# Sequence edits to a minibinder against a cupin domain-containing protein

The target is a cupin domain-containing protein from Pseudomonadota.

Target sequence: MAIPHTHPGQPVDIAAAVAAGALSATALFKSRDLEVIRLLIPAGKGLPPHRVPGEITVQCVSGQIEIGLDGESAQLAPGQLLYLTGDAMHSVLAITDACALVTIALQAPSTVL

Starting binder sequence: SNEYEYEYEYDKKTDTKYMYYYENGELKYKVEVDKNGNATITIYGDADLAEVYKLLADLLYAQ

Predicted starting complex, target first:
């Protein structure tokens, strides 16, 4: 069963209205190596501290977002992007209603002795 | 029709919660939440990470 994603070469709209309630996560596309997810985050909502194997970018499209980074934090405003290595622990908090674009490398980190 | 299954386990020794997600009997991802509420995600096969983010958001409110 295919997920309704954008196709190669087809533009997709990123920005959308933030609905009251829970965080919304929508895959805009997923390929073998990449997944791009739009997060719509009501003010005061977010993601708890978490990590995934692959590299991540978080791009703020609208609103204000705070990214927790192992005891520190970084603020993201529209037009800013944050890069995280694989397995980097981070959290997300929307300071205002926010839209973020998350790109995830699906390749797991190599396990070397 | 597809069949979906979540399996939950708790390791009392480390106070760690595990959730395993299966589609048609195939493990797709695991979420491990440690005693501090920090989540580690492991991806198997063709998992949809948007669903994992929705789960993570729900965990924030369940705590």
């Amino acid at each position: 069963m295919a997920i309704p994603h954008t196709h190669p070469g087809q533009p997709v709209d990123i920005a959308a209205a933030v609905a009251a309630g829970a965080l919304s996560a929508t895959a805009l596309f997923k390929s073998r190596d990449l997944e791009v997810i739009r997060l719509l985050i009501p003010a005061g909502k977010g993601l708890p501290p978490h990590r995934v194997p692959g590299e991540i970018t978080v791009q703020c499209v609208s609103g204000q977002i705070e990214i927790g980074l192992d005891g520190e934090s970084a603020q993201l405003a529209p037009g800013q992007l944050l890069y995280l290595t694989g397995d980097a622990m981070h959290s997300v908090l929307a300071i205002t209603d926010a839209c973020a674009l998350v790109t995830i490398a699906l390749q797991a980190p190599s396990t070397v002795l | 029709s597809n069949e979906y299954e979540y399996e939950y386990e708790y390791d009392k020794k480390t106070d760690t919660k595990y959730m395993y997600y299966y589609e048609n009997g195939e493990l797709k991802y695991k979420v491990e939440v440690d005693k501090n509420g920090n989540a580690t995600i492991t991806i198997y096969g063709d998992a949809d990470l948007a669903e994992v983010y929705k789960l993570l958001a729900d965990l924030l409110y369940a705590q």

All structures and effects of edits described here are inferred from computational predictions, not measured.

## The binder's strands and helix

Round 1 tests I43Y + G45T, and predicted affinity is essentially unchanged. The binder's Ile43, on strand 4, touches the target's Pro53. Tyrosine extends that contact to target Leu106 and Gln107 and hydrogen-bonds to the Gln107 backbone, while binder loop position 45 stays off the target as either glycine or threonine. The added contacts bring no net benefit, and the starting design remains the running best.

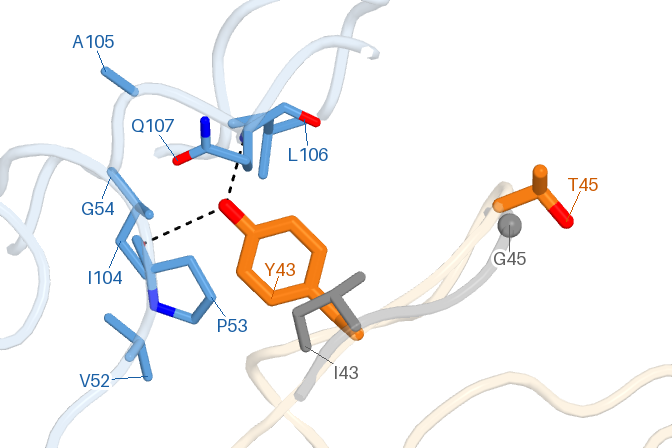
I43Y + G45T near target Val52, Pro53, Leu106 and Gln107, with old side chains in gray, new ones in orange and target residues in blue. In every panel, a dashed line is a polar contact in that particular model; the text counts only contacts that most of the models share.

In round 2, Y4I is predicted to be harmless but no improvement. Neither tyrosine nor isoleucine at this position on the binder's strand 1 makes a persistent target contact, which probably explains the indifference. The edit is not kept.

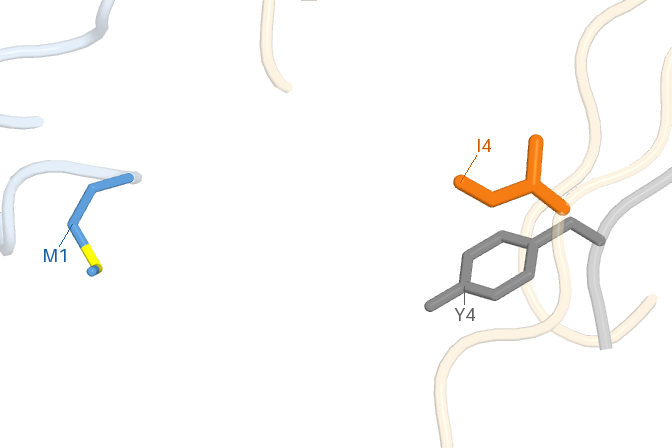
Y4I, shown with target Met1.

L49G + Y53M, in round 3, gives a large predicted loss and is rejected. The binder's Leu49 normally touches target Ile104 and hydrogen-bonds through its backbone to target Glu35, while binder Tyr53 covers a hydrophobic patch of target Ile37, Leu39, Leu47, Val102 and Ile104. The variant cannot be placed reliably on the target. Glycine may weaken the helix and methionine may fill the patch poorly, but their effects cannot be separated.

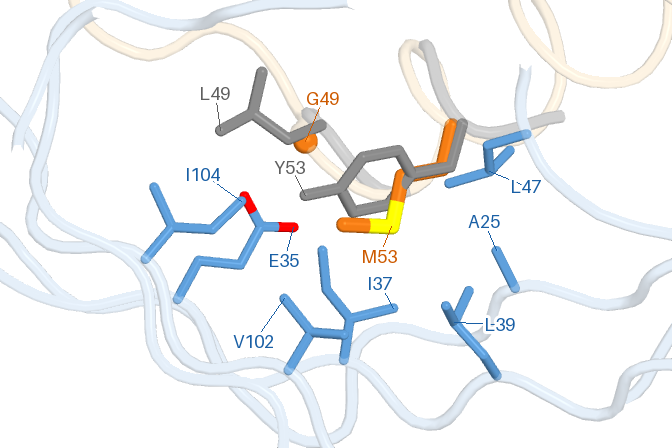
Y53M + L49G near target Glu35, Ile37, Leu39, Leu47, Val102 and Ile104.

Round 4 introduces L56Y, which the calculation strongly disfavors. The binder's Leu56 rests against target Pro48 and His50, and with tyrosine there the model finds no convincing complex. The space may be too confined for an aromatic ring. Leucine stays.

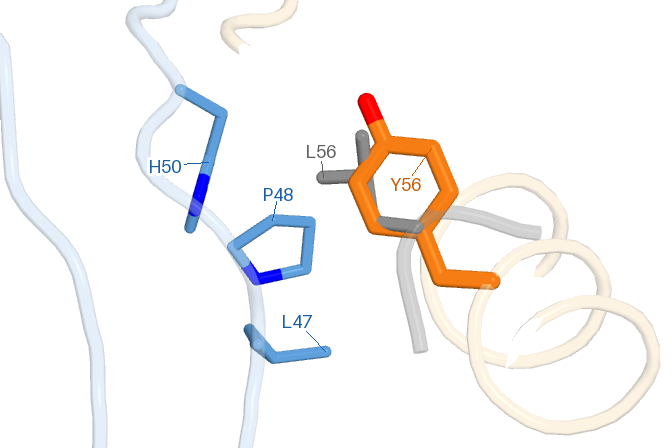
L56Y beside target Leu47, Pro48 and His50.

Round 5 applies I43Y alone, and predicted affinity increases. Where isoleucine reaches only target Pro53, tyrosine also meets target Val52 and Leu106 and hydrogen-bonds to the backbones of Pro53 and Gln107. A ring with a polar tip appears to suit this mixture of nonpolar side chains and exposed backbone, even though the salt bridge from binder Asp46 to target Lys30 disappears. Round 1 suggests that G45T offsets the benefit in this background, for reasons the contacts do not reveal. The I43Y design becomes the running best.

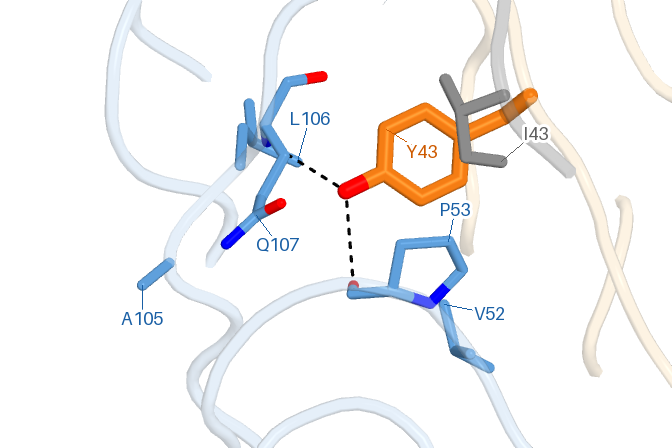
I43Y among target Val52, Pro53, Leu106 and Gln107.

L56M, in round 6, is predicted to destabilize the complex considerably and is discarded. Methionine retains leucine's contacts with target Pro48 and His50 and adds target Leu47, but binder Tyr53 loses touch with target Ile104. Taken with round 4, this suggests that the site needs leucine's compact, branched shape, and that a longer side chain may disturb how the helix sits.

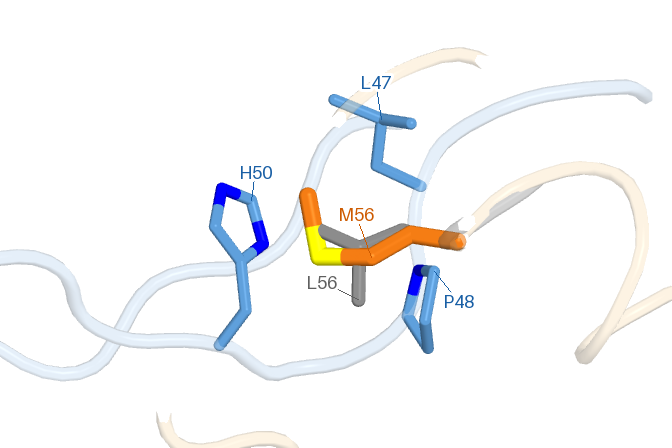
L56M beside target Leu47, Pro48 and His50.

## The helix and the loop leading into it

Round 7 combines A47S + L49M + A50P for a predicted loss. Locally there are new interactions: binder Ser47 hydrogen-bonds to target Lys30 and Glu35, and binder Met49 adds target Ile37 and Val52. However, binder Pro50 lacks alanine's contact with target Thr26, and binder Tyr43 loses target Val52 and its hydrogen bonds to the target backbone. Changes at the start of the helix may therefore be paid for on the neighboring strand. None of these edits is kept.

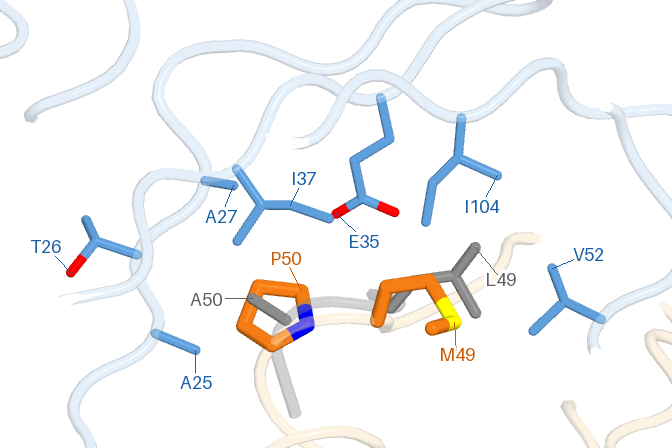
A50P + L49M near target Ala25, Thr26, Ala27, Glu35, Ile37, Val52 and Ile104.

With I41V + Y43A + L49K in round 8, predicted affinity decreases sharply, and the combination is dropped. No dependable binding arrangement emerges. The edits shorten binder Ile41, which lies against target His50 and Val52, remove the ring of binder Tyr43, and put a charge where binder Leu49 meets target Ile104. Each could plausibly erode the nonpolar interface.

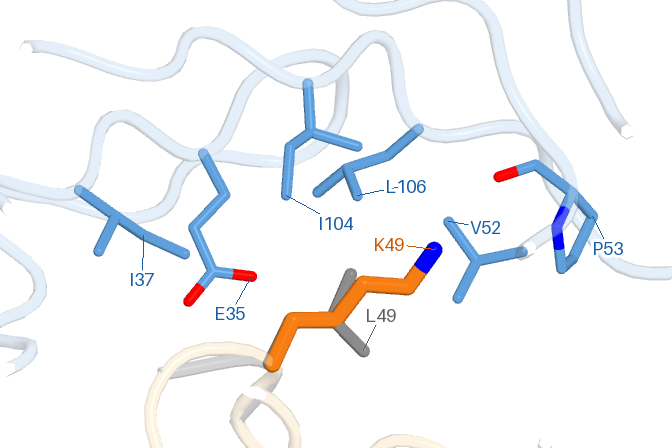
L49K near target Glu35, Ile37, Val52 and Ile104.

D48S, the edit in round 9, is disfavored by the calculation. It replaces the binder's Asp48, which sits near the similarly charged target Glu35, with a serine that hydrogen-bonds to it. That looks attractive, and the local contacts do not explain the loss. The cost may lie elsewhere, as binder Tyr43 loses target Val52 and its bond to the Pro53 backbone, and binder Ala50 loses target Thr26. Aspartate is retained.

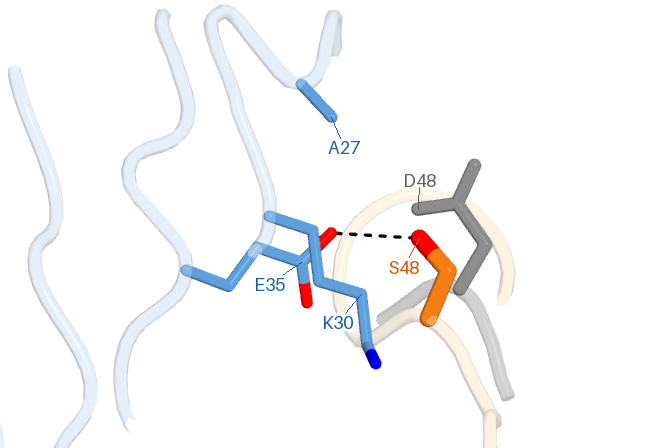
D48S near target Ala27, Lys30 and Glu35.

In round 10, V52I + Y53S + K54A is predicted to be very harmful. The binder adopts a different position, in which its Ser53 hydrogen-bonds to the backbone of target Pro49 instead of covering the hydrophobic patch. Binder Ala54 lacks the lysine's contact with target Ala25, and binder position 52 is off the target before and after. Loss of the tyrosine is the likeliest cause, though it is not isolated. The running best is unchanged.

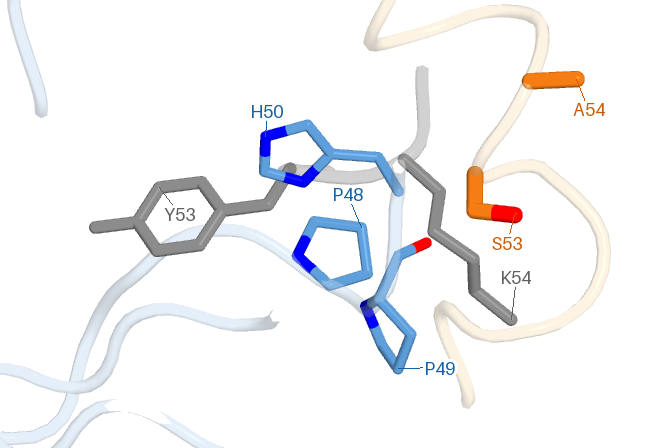
Y53S + K54A with target Pro48, Pro49 and His50, the old binder overlaid on the new pose.

Round 11 makes G45T + A47I + L60F, which is predicted to stabilize the complex. The edited residues themselves show little. Binder Thr45 only grazes target Pro109, binder Ile47 brushes target Lys30 and Glu35 as alanine does, and binder Phe60 keeps leucine's contact with target Pro48 but not with Leu47.

The clearer change is along the target's C-terminal tail. Binder Tyr43 gives up target Val52, Leu106 and the bond to Pro53, gaining contact with Pro109 and a main-chain hydrogen bond with Ser110, which binder Tyr44 now also touches. The β-branched loop residues may favor this arrangement, but no single edit can be credited. All three enter the running best.

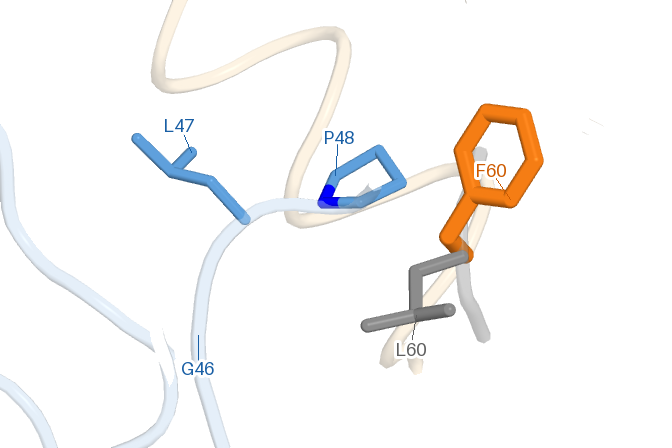
L60F beside target Gly46, Leu47 and Pro48.

## The paired strand and the far end of the helix

I41E, in round 12, produces a large predicted loss. The binder's Ile41 pairs its backbone with target Arg51 and lays its side chain against target His50 and Val52. With glutamate, the binder has no reliable placement, probably because burying a carboxylate there is costly and glutamate supports a strand less well. Isoleucine stays.

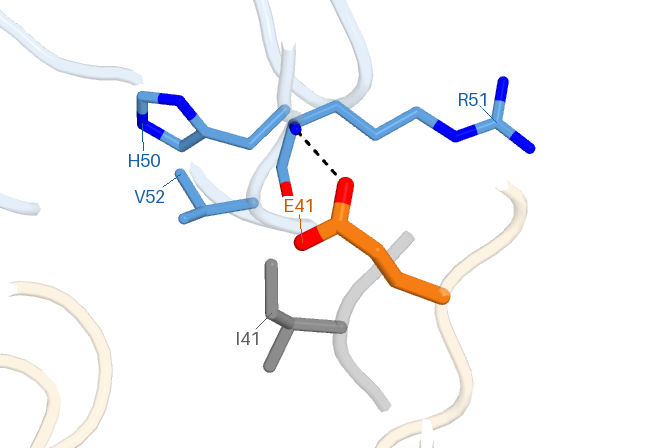
I41E beside target His50, Arg51 and Val52.

Round 13 pairs M19L + Y61D, and the calculation favors the result. Binder position 19, on strand 2, does not engage the target with either residue. On the helix, binder Tyr61 lies along target Lys45, Gly46 and Leu47, whereas Asp61 forms a salt bridge with that lysine. Binder Phe60 now reaches Lys45 too, and binder Tyr53 and Lys54 touch target Leu39 and Ala25, respectively, although binder Ile41 and Ala50 shed some contacts. Charge pairing is a plausible source of the gain, but an internal effect of M19L cannot be excluded. Both edits join the running best.

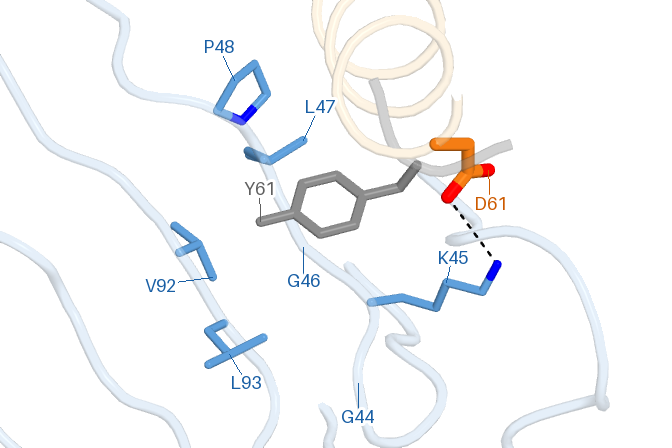
Y61D near target Gly44, Lys45, Gly46, Leu47 and Pro48.

## The target's tail and the surfaces under the helix

For Y43F + A50S in round 14, predicted affinity decreases steeply. Binder Phe43 touches target Val52 and Pro53 but lacks tyrosine's links to Gln107, Pro109 and Ser110, and binder Tyr44 also loses Ser110. This suggests that the tyrosine hydroxyl helps hold the tail. Binder Ser50, meanwhile, trades target Ala27 for Ala25 and brings a polar group beside target Ile37, so it may share the blame. Neither edit is kept.

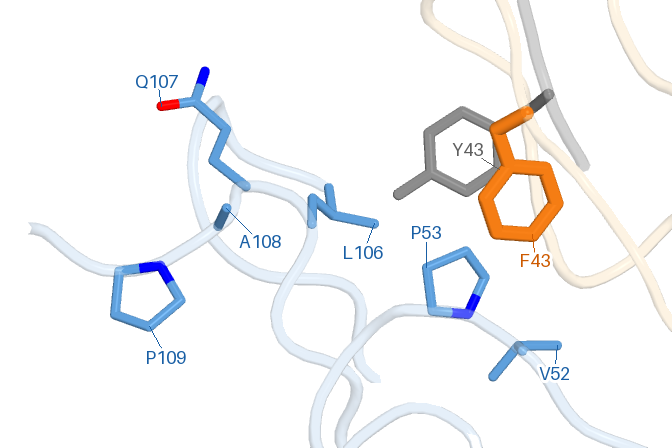
Y43F near target Val52, Pro53, Leu106, Gln107 and Pro109.

Round 15 reverts one position with F60L, which is predicted to be very harmful. The binder's Phe60 now spans target Lys45, Gly46, Leu47 and Pro48, and leucine no longer reaches Lys45. Binder Tyr53 also loses target Leu39, and binder Tyr44 loses target Thr111. Leucine is tolerated in the earlier designs, but in this background the broader ring appears important for seating the helix. Phenylalanine stays.

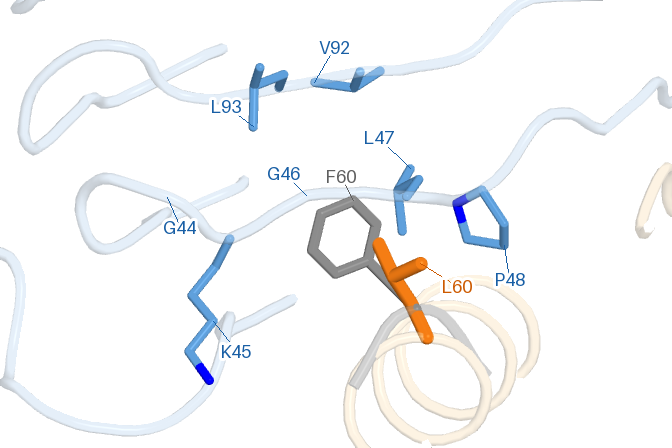
F60L beside target Lys45, Gly46, Leu47 and Pro48.

Y44D + Y53L + F60L, in round 16, is a predicted loss and is not adopted. Binder Asp44 abandons tyrosine's contacts with target Ser110, Thr111 and Val112, and binder Tyr43 also lets go of the tail. Binder Leu53 covers only target Ile37 and Leu47, while binder Leu60 keeps only Leu47 and Pro48. The loss is milder than for F60L alone, so the effects do not simply add, and the contacts do not clearly show why.

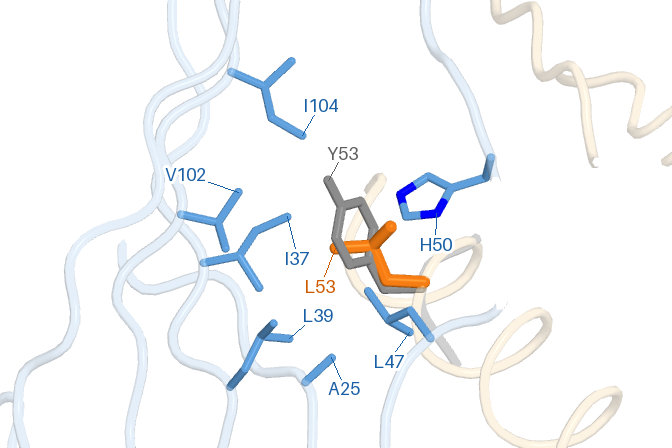
Y53L over target Ile37, Leu39, Leu47, Val102 and Ile104.

In round 17, Y43A + T45G + F60L is predicted to destabilize the complex severely. Binder Ala43 and Gly45 have no lasting target contact, and binder Leu60 retains only target Pro48. Binder Tyr44 loses target Ser110 and Thr111, and binder Thr40 loses its hydrogen bond to target Arg51. New contacts from binder Ile47 and Leu49 do not compensate. F60L is damaging by itself, so the share due to the other edits is unknown. The variant is rejected.

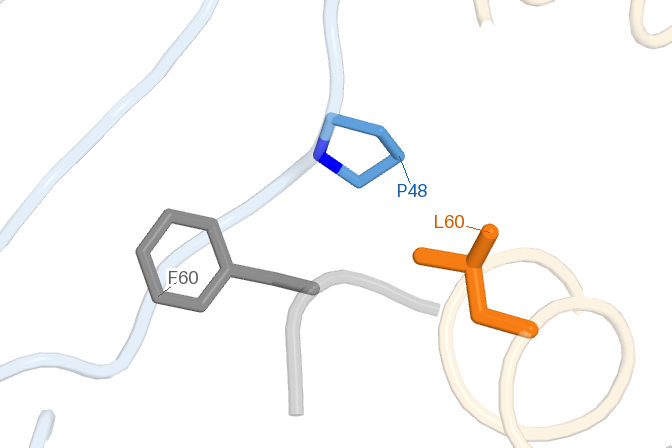
F60L with target Pro48, the old binder overlaid on the new pose.

Round 18 tests Y44V + Y53V + A57L, a combination strongly disfavored by the calculation. Binder Val44 leaves the target's tail, as does binder Tyr43. Binder Val53 touches only target Ala25 and Leu47, giving up most of the hydrophobic patch. Binder Leu57 adds target Leu47 to alanine's contact with Leu23, but extra bulk there apparently cannot replace the two aromatic rings. The running best stands.

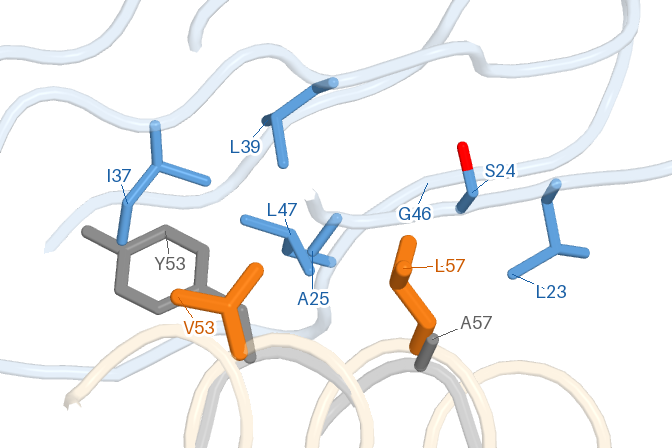
Y53V + A57L near target Leu23, Ala25, Ile37, Leu39 and Leu47.

With I41W + T45F + A50N, round 19 gives a large predicted loss, and no credible complex is modelled. The edits put bulky rings on the binder's paired strand, beside target Val52, and in its loop near target Pro109. They also place a larger, polar residue where binder Ala50 fits against target Ala27 and Ile37. Crowding is plausible, but cannot be assigned to one position. The edits are discarded.

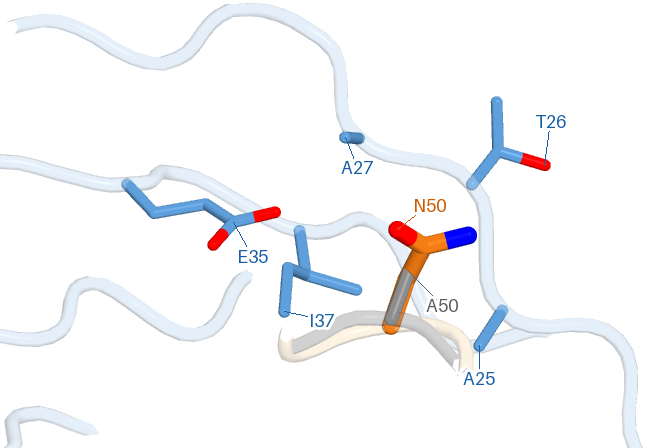
A50N near target Ala25, Thr26, Ala27, Glu35 and Ile37.

## The resulting design and the target's preferences

The best design overall comes from round 13 and carries M19L + I43Y + G45T + A47I + L60F + Y61D. It shows a large predicted gain over the starting design, and its interface is modelled with confidence.

Final binder sequence: SNEYEYEYEYDKKTDTKYLYYYENGELKYKVEVDKNGNATITYYTDIDLAEVYKLLADLFDAQ

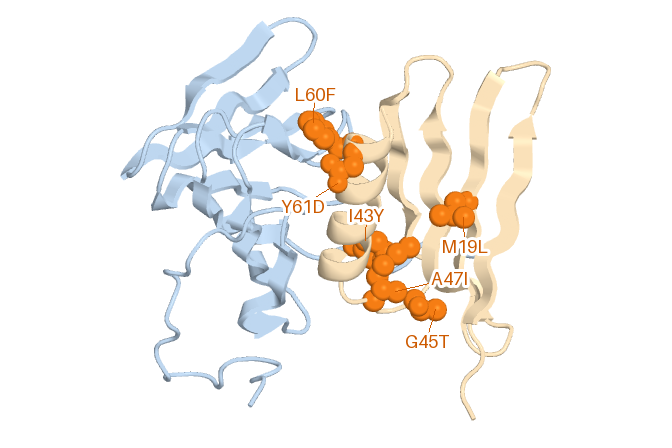
The final complex, with the target in pale blue, the binder in pale orange and side chains that differ from the start as orange spheres.

The predictions favor a binder that combines strand pairing with a closely fitted helix. On the strand, the backbones of binder Ala39 and Ile41 pair with target Pro49 and Arg51, and position 41 suits isoleucine rather than a negative charge. Tyrosine is favored at binder position 43, where it offers both a ring and a hydrogen bond to the target backbone. Together with binder Tyr44, it holds the target's tail.

On the helix, the predictions favor Leu56 against target Pro48 and His50, and Phe60 across target Lys45 to Pro48, each supported by single edits. Combined edits point to Tyr53 over the hydrophobic patch, nonpolar Leu49, small Ala50 and an acidic residue at position 61 facing target Lys45.

The changes to avoid, by these calculations, are shrinking the interface aromatics, lengthening binder residue 56, and putting charged or polar groups into the snug nonpolar sites. Even an apparent local repair, such as replacing binder Asp48 with serine beside target Glu35, can lower predicted affinity, so each edit needs to be judged across the whole interface.